Client: The target is a MerR-family DNA-binding transcriptional regulator from Actinomycetes, possibly just one domain of it. The site mixes acidic and basic side chains with greasy helical surface and loop backbone. How does a nanobody satisfy all of these at once?

Target: MTGLLSIGEFATVTHLSVKTLRHYHEAGLLTPERVDPHSGYRYYSADQIPTAQVIRRFRDLDMPVPEVRRLLAADVGDRGALIADHLALLQRRLAATSEAVGTLQRLLEPAPRPLDVVYRHEPAAG

Starting nanobody: DVQLQASGGGSVQAGGSLRLSCVASQNISDVTRVGWYRQVPGSQRERVALITAFLTDYAGSVEGRFTISRDNAKNSIYLQMNNLKPEDSAVYYCRAQLRDSYWGQGTQVTVSS

Folding the sequences together gives this model.
């Protein structure tokens, strides 16, 4: 008998929520080893733990579900190109975010206040 | 809606070999988890071989004797069974796991002493 894990046990071992595991199943990203035909309850095999951990890692890096599925299905030699494609996407987002931050920072800089600058920066000698 | 057609079963003497084939009705290259299971009457199906994105795994009773493989260009999953024993007699089912699990119809393997 292979020791199957309930969805709750699998969630604990993988540090994922039950809700996330259900989403992975519905999205075809991680399908339970067995689904009880009467109750629909999900059971996982321990051999699925590495897959769950890889999915979590790339999902945390904002890789879309279809791209993670493609990555998992690819031969090991082809995975580097898929990862590089996602890196390039994140680099473009970083550049765009940096521009947005700079724009917001310039909007928050006060315009020089001639009256405030003159009065406050011309202190009496003592 | 994936249909799997298993074939290659038959009768062999102990020590013989068989190669099982399982052909999918559509492209299964995106399916990362495929396997072969077997069942004797009155028992639950047991997993004998599995391919995932990260590993290939075998039941202890068949390790070293059975080899699972897949050919995505032919939409096919194979099980090479060598040094067959009477205990290997069963109906063998292929499985492809997408959102749902899809099963072949089964192919009978009978190994006589």
């Amino acid at each position: 008998m292979t020791g199957l894990l309930s969805i709750g046990e699998f969630a604990t071992v993988t540090h994922l929520s039950v809700k996330t595991l259900r989403h992975y199943h519905e999205a075809g990203l991680l399908t339970p080893e067995r689904v009880d035909p009467h109750s629909g309850y999900r059971y996982y095999s321990a051999d699925q733990i590495p897959t769950a951990q890889v999915i979590r890692r790339f999902r945390d890096l904002d890789m879309p579900v279809p791209e993670v599925r493609r990555l998992l299905a690819a031969d090991v030699g082809d995975r580097g190109a898929l990862i590089a494609d996602h890196l390039a996407l994140l680099q473009r987002r970083l550049a765009a975010t940096s521009e947005a931050v700079g724009t917001l920072q310039r909007l928050l800089e006060p315009a020089p206040r001639p009256l405030d600058v003159v009065y406050r920066h011309e202190p009496a000698a003592g | 809606d994936v249909q799997l057609q298993a074939s290659g079963g038959g009768s062999v003497q102990a020590g013989g070999s068989l190669r099982l084939s399982c052909v999918a009705s559509q492209n299964i290259s995106d399916v990362t988890r495929v396997g072969w299971y077997r069942q004797v009457p009155g028992s639950q199906r047991e997993r004998v071989a599995l391919i995932t994105a990260f590993l290939t795994d075998y039941a202890g009773s068949v390790e070293g004797r059975f080899t699972i493989s897949r050919d995505n260009a032919k939409n096919s999953i194979y099980l090479q069974m060598n040094n067959l024993k009477p205990e290997d007699s069963a109906v063998y089912y292929c499985r492809a796991q997408l959102r749902d699990s899809y099963w072949g119809q089964g192919t009978q393997v009978t190994v006589s002493s």

Consultant: Burying a charged or polar group costs water contacts, so each needs a partner, while nonpolar surface needs a matching shape. Every structure and every effect on binding here is a computational judgment of a modelled interface, not a measurement. Numbering is sequential along each chain, with no antibody scheme.

Client: What does R33I, in CDR1, do?

Consultant: It brings a large predicted loss. Binder Arg33 forms salt bridges with target Glu33 and Asp47 and rests against Gln48. Isoleucine cannot pair with those acids, which may explain why no reliable binding mode emerges.

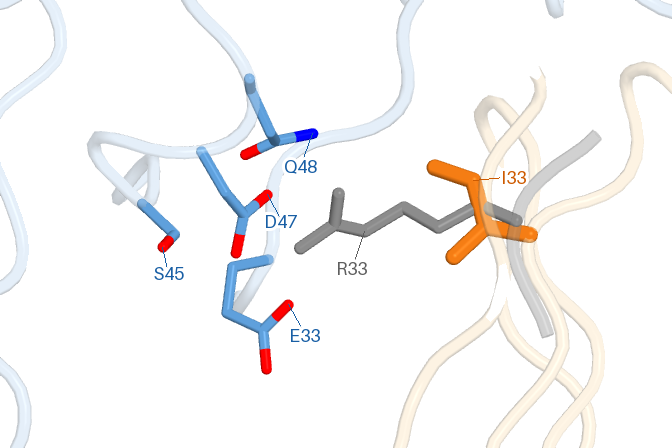
R33I laid onto the earlier pose near target Glu33, Asp47 and Gln48, with the old side chain gray, the new one orange and target residues blue. Only one of the repeated predictions is pictured each time, with dashes for its possible hydrogen bonds; only those that persist from model to model count as bonds in the text.

Client: And L55F in CDR2 with L98F in CDR3?

Consultant: The pair scores below the start in the prediction. Binder residue 55 still leans on target Asp47, and residue 98 keeps its backbone hydrogen bond to target Thr31. These unchanged contacts don't explain the drop.

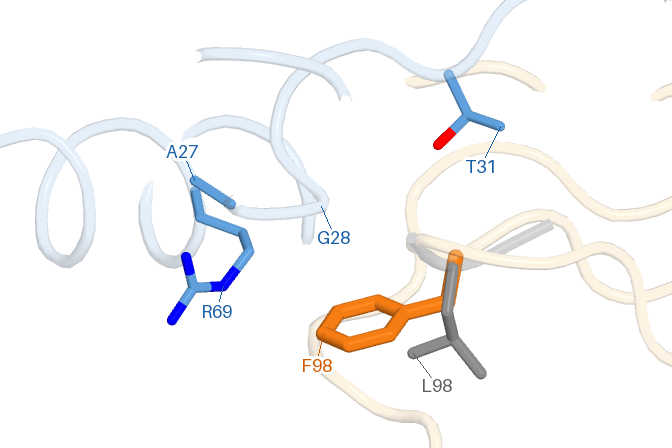
L98F with target Ala27, Gly28, Thr31 and Arg69.

Client: What about F54R with L98Y?

Consultant: Predicted affinity decreases sharply. Binder Phe54, in CDR2, lies against target Pro50, Thr51, Val54 and Leu72, and this design has no dependable placement. A charge plausibly suits that mostly nonpolar patch poorly, though Tyr98 could contribute.

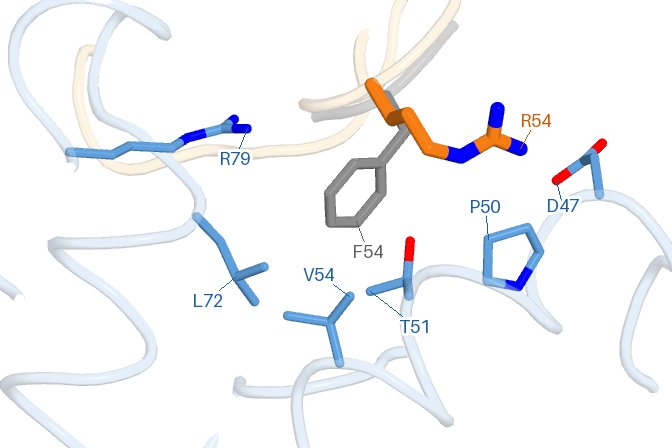
F54R laid onto the earlier pose near target Pro50, Thr51, Val54 and Leu72.

Client: How does D30Y with R95S fare?

Consultant: It comes out far behind in the prediction, with the docking uncertain. Binder Asp30 in CDR1 only grazes the target, whereas Arg95 in CDR3 holds target Glu33 by both charge and backbone. Short, neutral serine is the likelier culprit, but neither mutation is isolated.

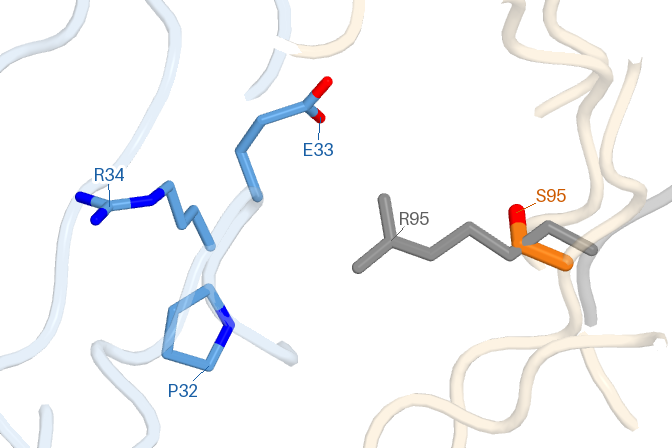
R95S with target Pro32, Glu33 and Arg34.

Client: And R33N?

Consultant: It is predicted to be strongly deleterious. Asparagine is polar but lacks arginine's reach and charge toward target Glu33 and Asp47, and no convincing complex forms in the model.

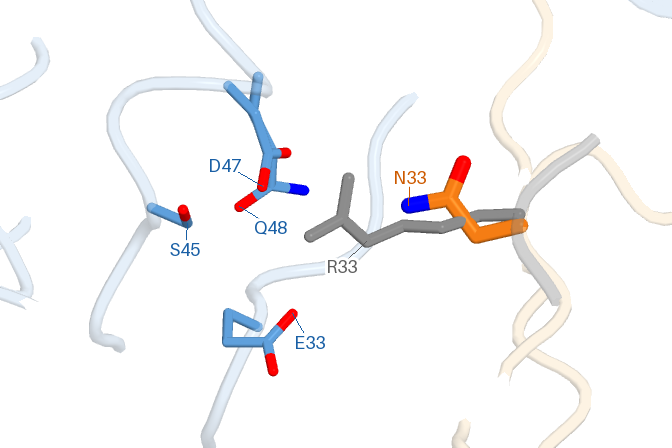
R33N laid onto the earlier pose near target Glu33, Asp47 and Gln48.

Client: Suppose F54R comes with R99K in CDR3?

Consultant: That is a large predicted loss, without a trustworthy pose. Binder Arg99 packs against target Glu26 and hydrogen-bonds with His25 and Glu26. Lysine keeps its charge, so suspicion falls on replacing the Phe54 ring, though again with a second mutation present.

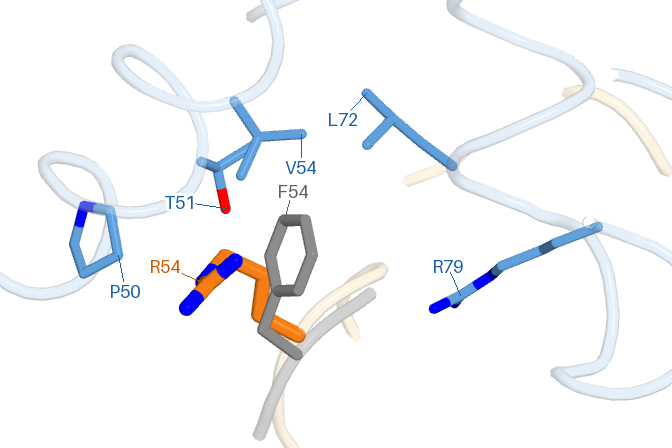
F54R with target Pro50, Thr51, Val54, Leu72 and Arg79.

Client: What happens with L98R?

Consultant: Predicted affinity increases, making this the best design so far. Binder residue 98 keeps its backbone bond to target Thr31 and adds no contact, while binder Phe54 slips off target Pro50. The contacts leave the gain unexplained.

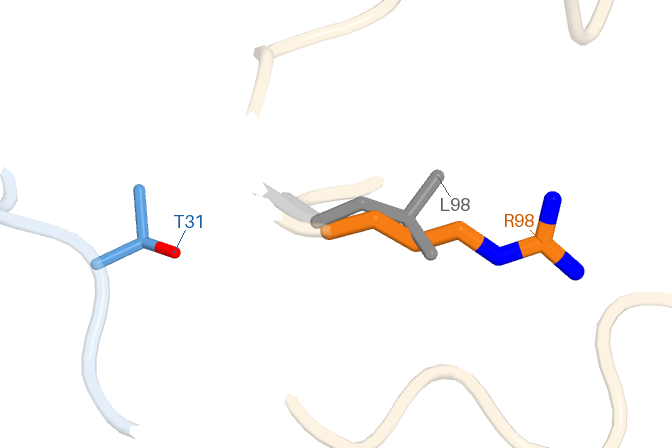
L98R with target Thr31.

Client: Building on that, R33Q with R98F?

Consultant: It scores far below the best design so far in the prediction. Binder Gln33 gives up both salt bridges for a bond to the target Thr31 backbone, which Phe98 also holds. The nanobody shifts, and despite new bonds from its Thr32 and Thr52, its Phe54 leaves target Thr51 and Leu72.

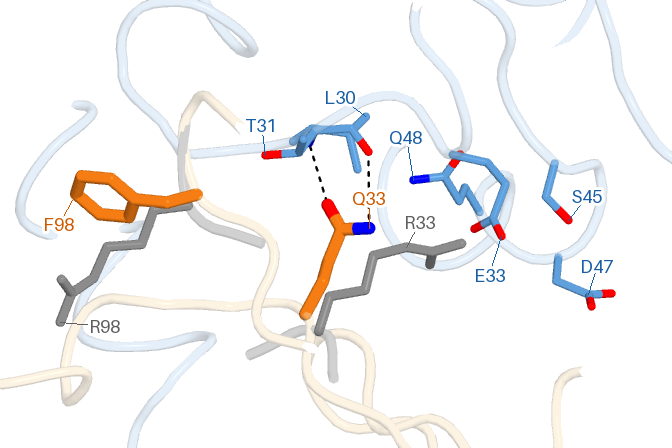
R33Q and R98F with target Thr31, Glu33, Asp47 and Gln48.

Client: And F54E with Q97D in CDR3?

Consultant: The predicted loss is large, and the placement unresolved. Binder Phe54 covers target Val54 and Leu72, and Gln97 bonds to the target Pro32 backbone. Either acid could be responsible: glutamate is costly to bury, and aspartate normally cannot donate a hydrogen bond.

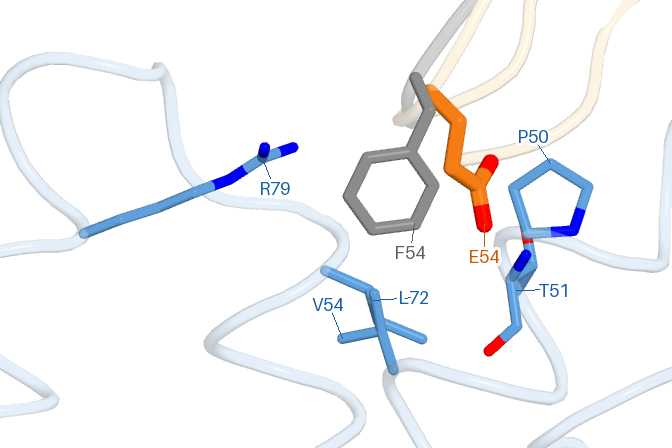
F54E laid onto the earlier pose near target Thr51, Val54 and Leu72.

Client: What does R33Q do alone?

Consultant: Predicted affinity decreases steeply. The nanobody moves, with its Gln33 bonding to target Ala74 and Arg79, and its Ala53 losing a backbone bond to Arg79. In this setting, arginine's salt bridges seem to keep the binder in register.

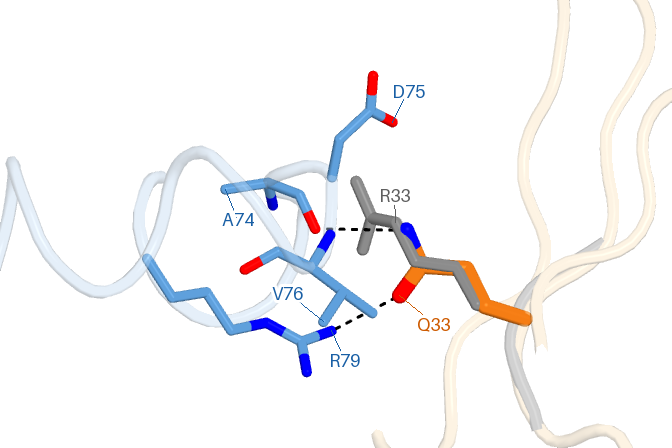
R33Q near target Ala74, Asp75 and Arg79, with the old binder laid onto the new pose.

Client: How about R98S with R99Y?

Consultant: Together they are predicted to be highly deleterious, and no credible pose remains. Binder Arg98 and Arg99 bond through their backbones to target Thr31 and His25. Removing two positive charges near target Glu26 may hurt, but their shares can't be separated.

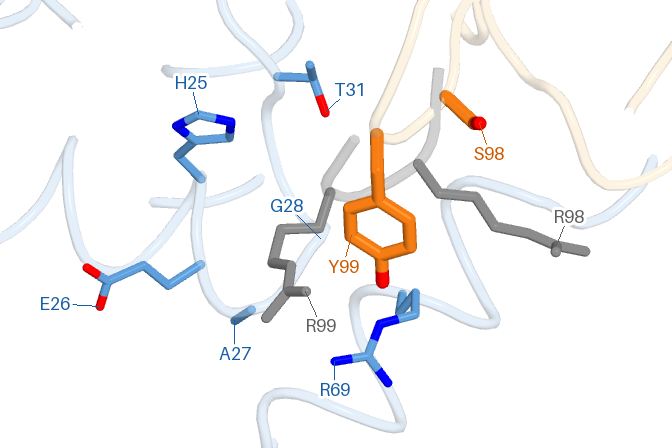
R99Y and R98S with target His25, Glu26 and Thr31.

Client: And D57Y, in CDR2?

Consultant: It is predicted to be neutral. Neither aspartate nor tyrosine makes a lasting target contact here, so the Arg98 design stays.

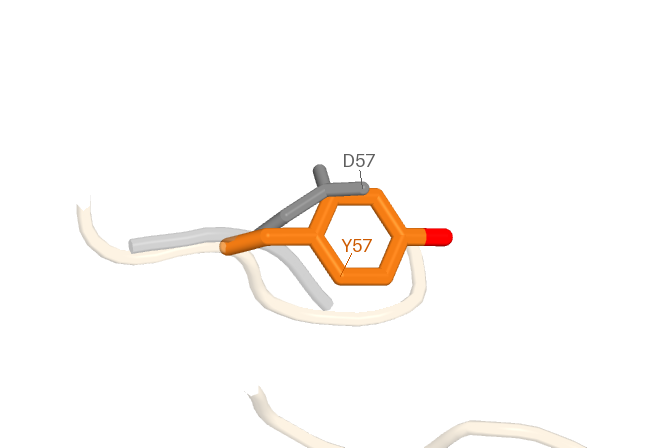
D57Y, with no target residue close enough to draw.

Client: What of A53G in CDR2 with R98F?

Consultant: This comes out ahead in the prediction and becomes the best design so far. Binder Ala53 touches target Leu72 and bonds to Arg79; glycine only brushes them. Phe98 retains the bond to target Thr31. Elsewhere, binder Asp30 gains a salt bridge with target Arg69, and binder Thr32 bonds to the target Leu29 backbone, although framework Arg47 loses target Glu33. Glycine may let the loops reseat, but neither mutation earns sole credit.

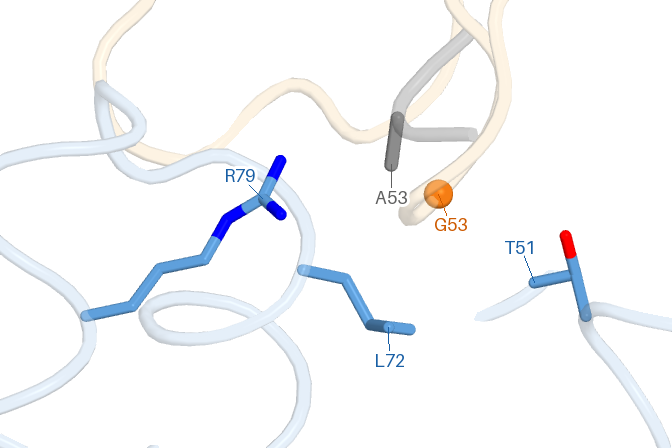
A53G with target Thr51, Leu72 and Arg79.

Client: From there, R33Y with F54V?

Consultant: It falls far behind in the prediction, with no settled binding mode. Binder Phe54 now contacts target Val54, Phe58, Leu71, Leu72 and Arg79. Valine is probably too small to span them, and Tyr33 cannot make arginine's salt bridges; either could matter.

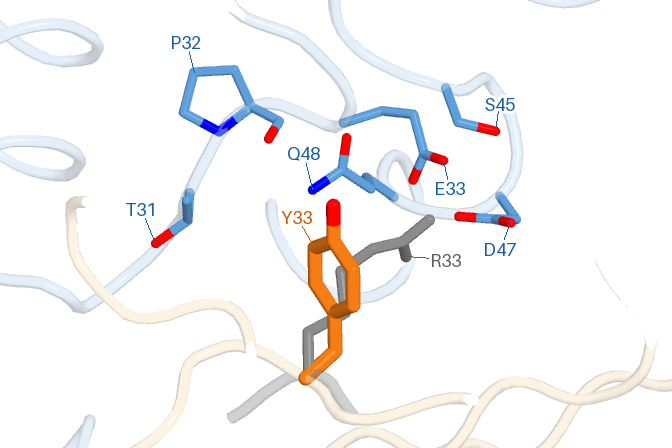
R33Y laid onto the earlier pose near target Glu33, Asp47 and Gln48.

Client: And R33Q with D57Y?

Consultant: That gives a predicted gain, and both mutations join the best design so far. Binder Gln33 trades the salt bridges for hydrogen bonds to target Gln48 and the Thr31 backbone. Binder Asp57 sits near the like-charged target Asp47, whereas Tyr57 packs against it and bonds to its backbone. Binder Arg47 regains target Glu33, and binder Thr52 adds a bond to target Thr51.

Singly, before Gly53 and Phe98, R33Q is a large predicted loss and D57Y neutral. Perhaps removing the acid makes Arg33's charge dispensable, or the reseated loops do.

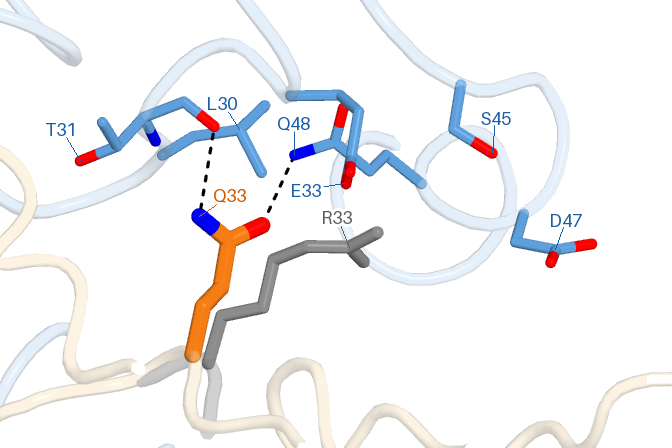
R33Q with target Thr31, Glu33, Asp47 and Gln48.

Client: What about V31M in CDR1 with Y57H?

Consultant: Predicted affinity is essentially unchanged, so neither is kept. Binder residue 31 only skims target Ala73 either way, and His57 reproduces tyrosine's contacts with target Asp47, suggesting that either polar ring serves.

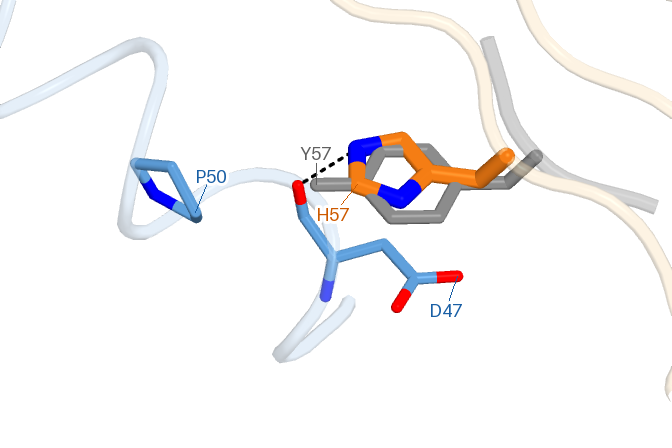
Y57H with target Asp47 and Pro50.

Client: And D30Q with T52H in CDR2?

Consultant: They produce a predicted loss. Binder Gln30 reduces the salt bridge with target Arg69 to a hydrogen bond. His52 keeps the backbone bond to target Thr51 but loses the side-chain one, and packs against target Gln48, which binder Gln33 releases. Either change could account for it.

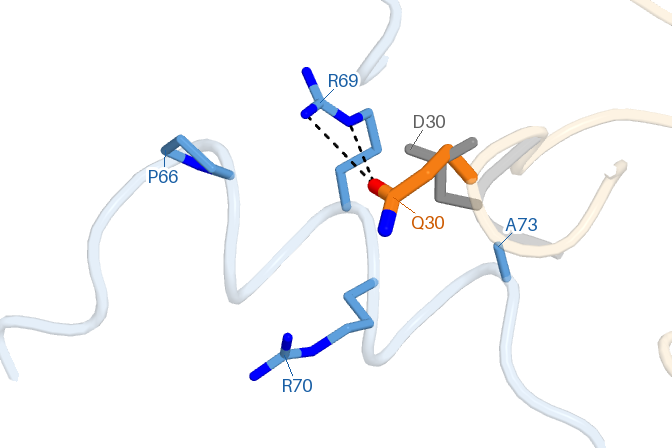
D30Q with target Pro66, Arg69, Arg70 and Ala73.

Client: Which design is best overall?

Consultant: The one carrying R33Q, A53G, D57Y and L98F. It scores far above the start in the prediction, with a confidently modelled interface.

Final nanobody: DVQLQASGGGSVQAGGSLRLSCVASQNISDVTQVGWYRQVPGSQRERVALITGFLTYYAGSVEGRFTISRDNAKNSIYLQMNNLKPEDSAVYYCRAQFRDSYWGQGTQVTVSS

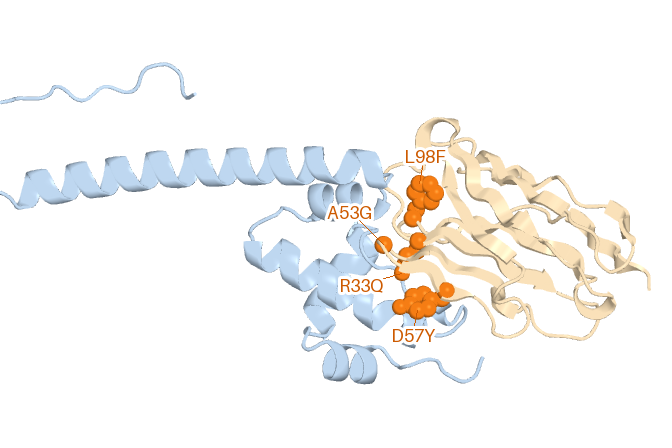
The final complex, with the target pale blue, the binder pale orange and side chains that differ from the start as orange spheres.

Client: So what does this target want?

Consultant: The predictions favor a large aromatic at binder position 54, against target Val54, Phe58, Leu71 and Leu72, although that position never changes alone. They favor complementary charges: binder Arg47 and Arg95 at target Glu33, and binder Asp30 at target Arg69. Binder Thr32 and Thr52 supply small hydrogen-bonding groups, while residues 97 to 99 follow target Pro32, Thr31 and His25. Position 98 bonds through its backbone and accepts arginine or phenylalanine, depending on context.

At binder position 33, they favor arginine unless glutamine has the company of Gly53, Phe98 and a polar ring at 57. They disfavor designs with a charged or small residue at 54, serine at 95, or isoleucine, asparagine or tyrosine at 33. An acid at 57, beside target Asp47, also looks worth avoiding.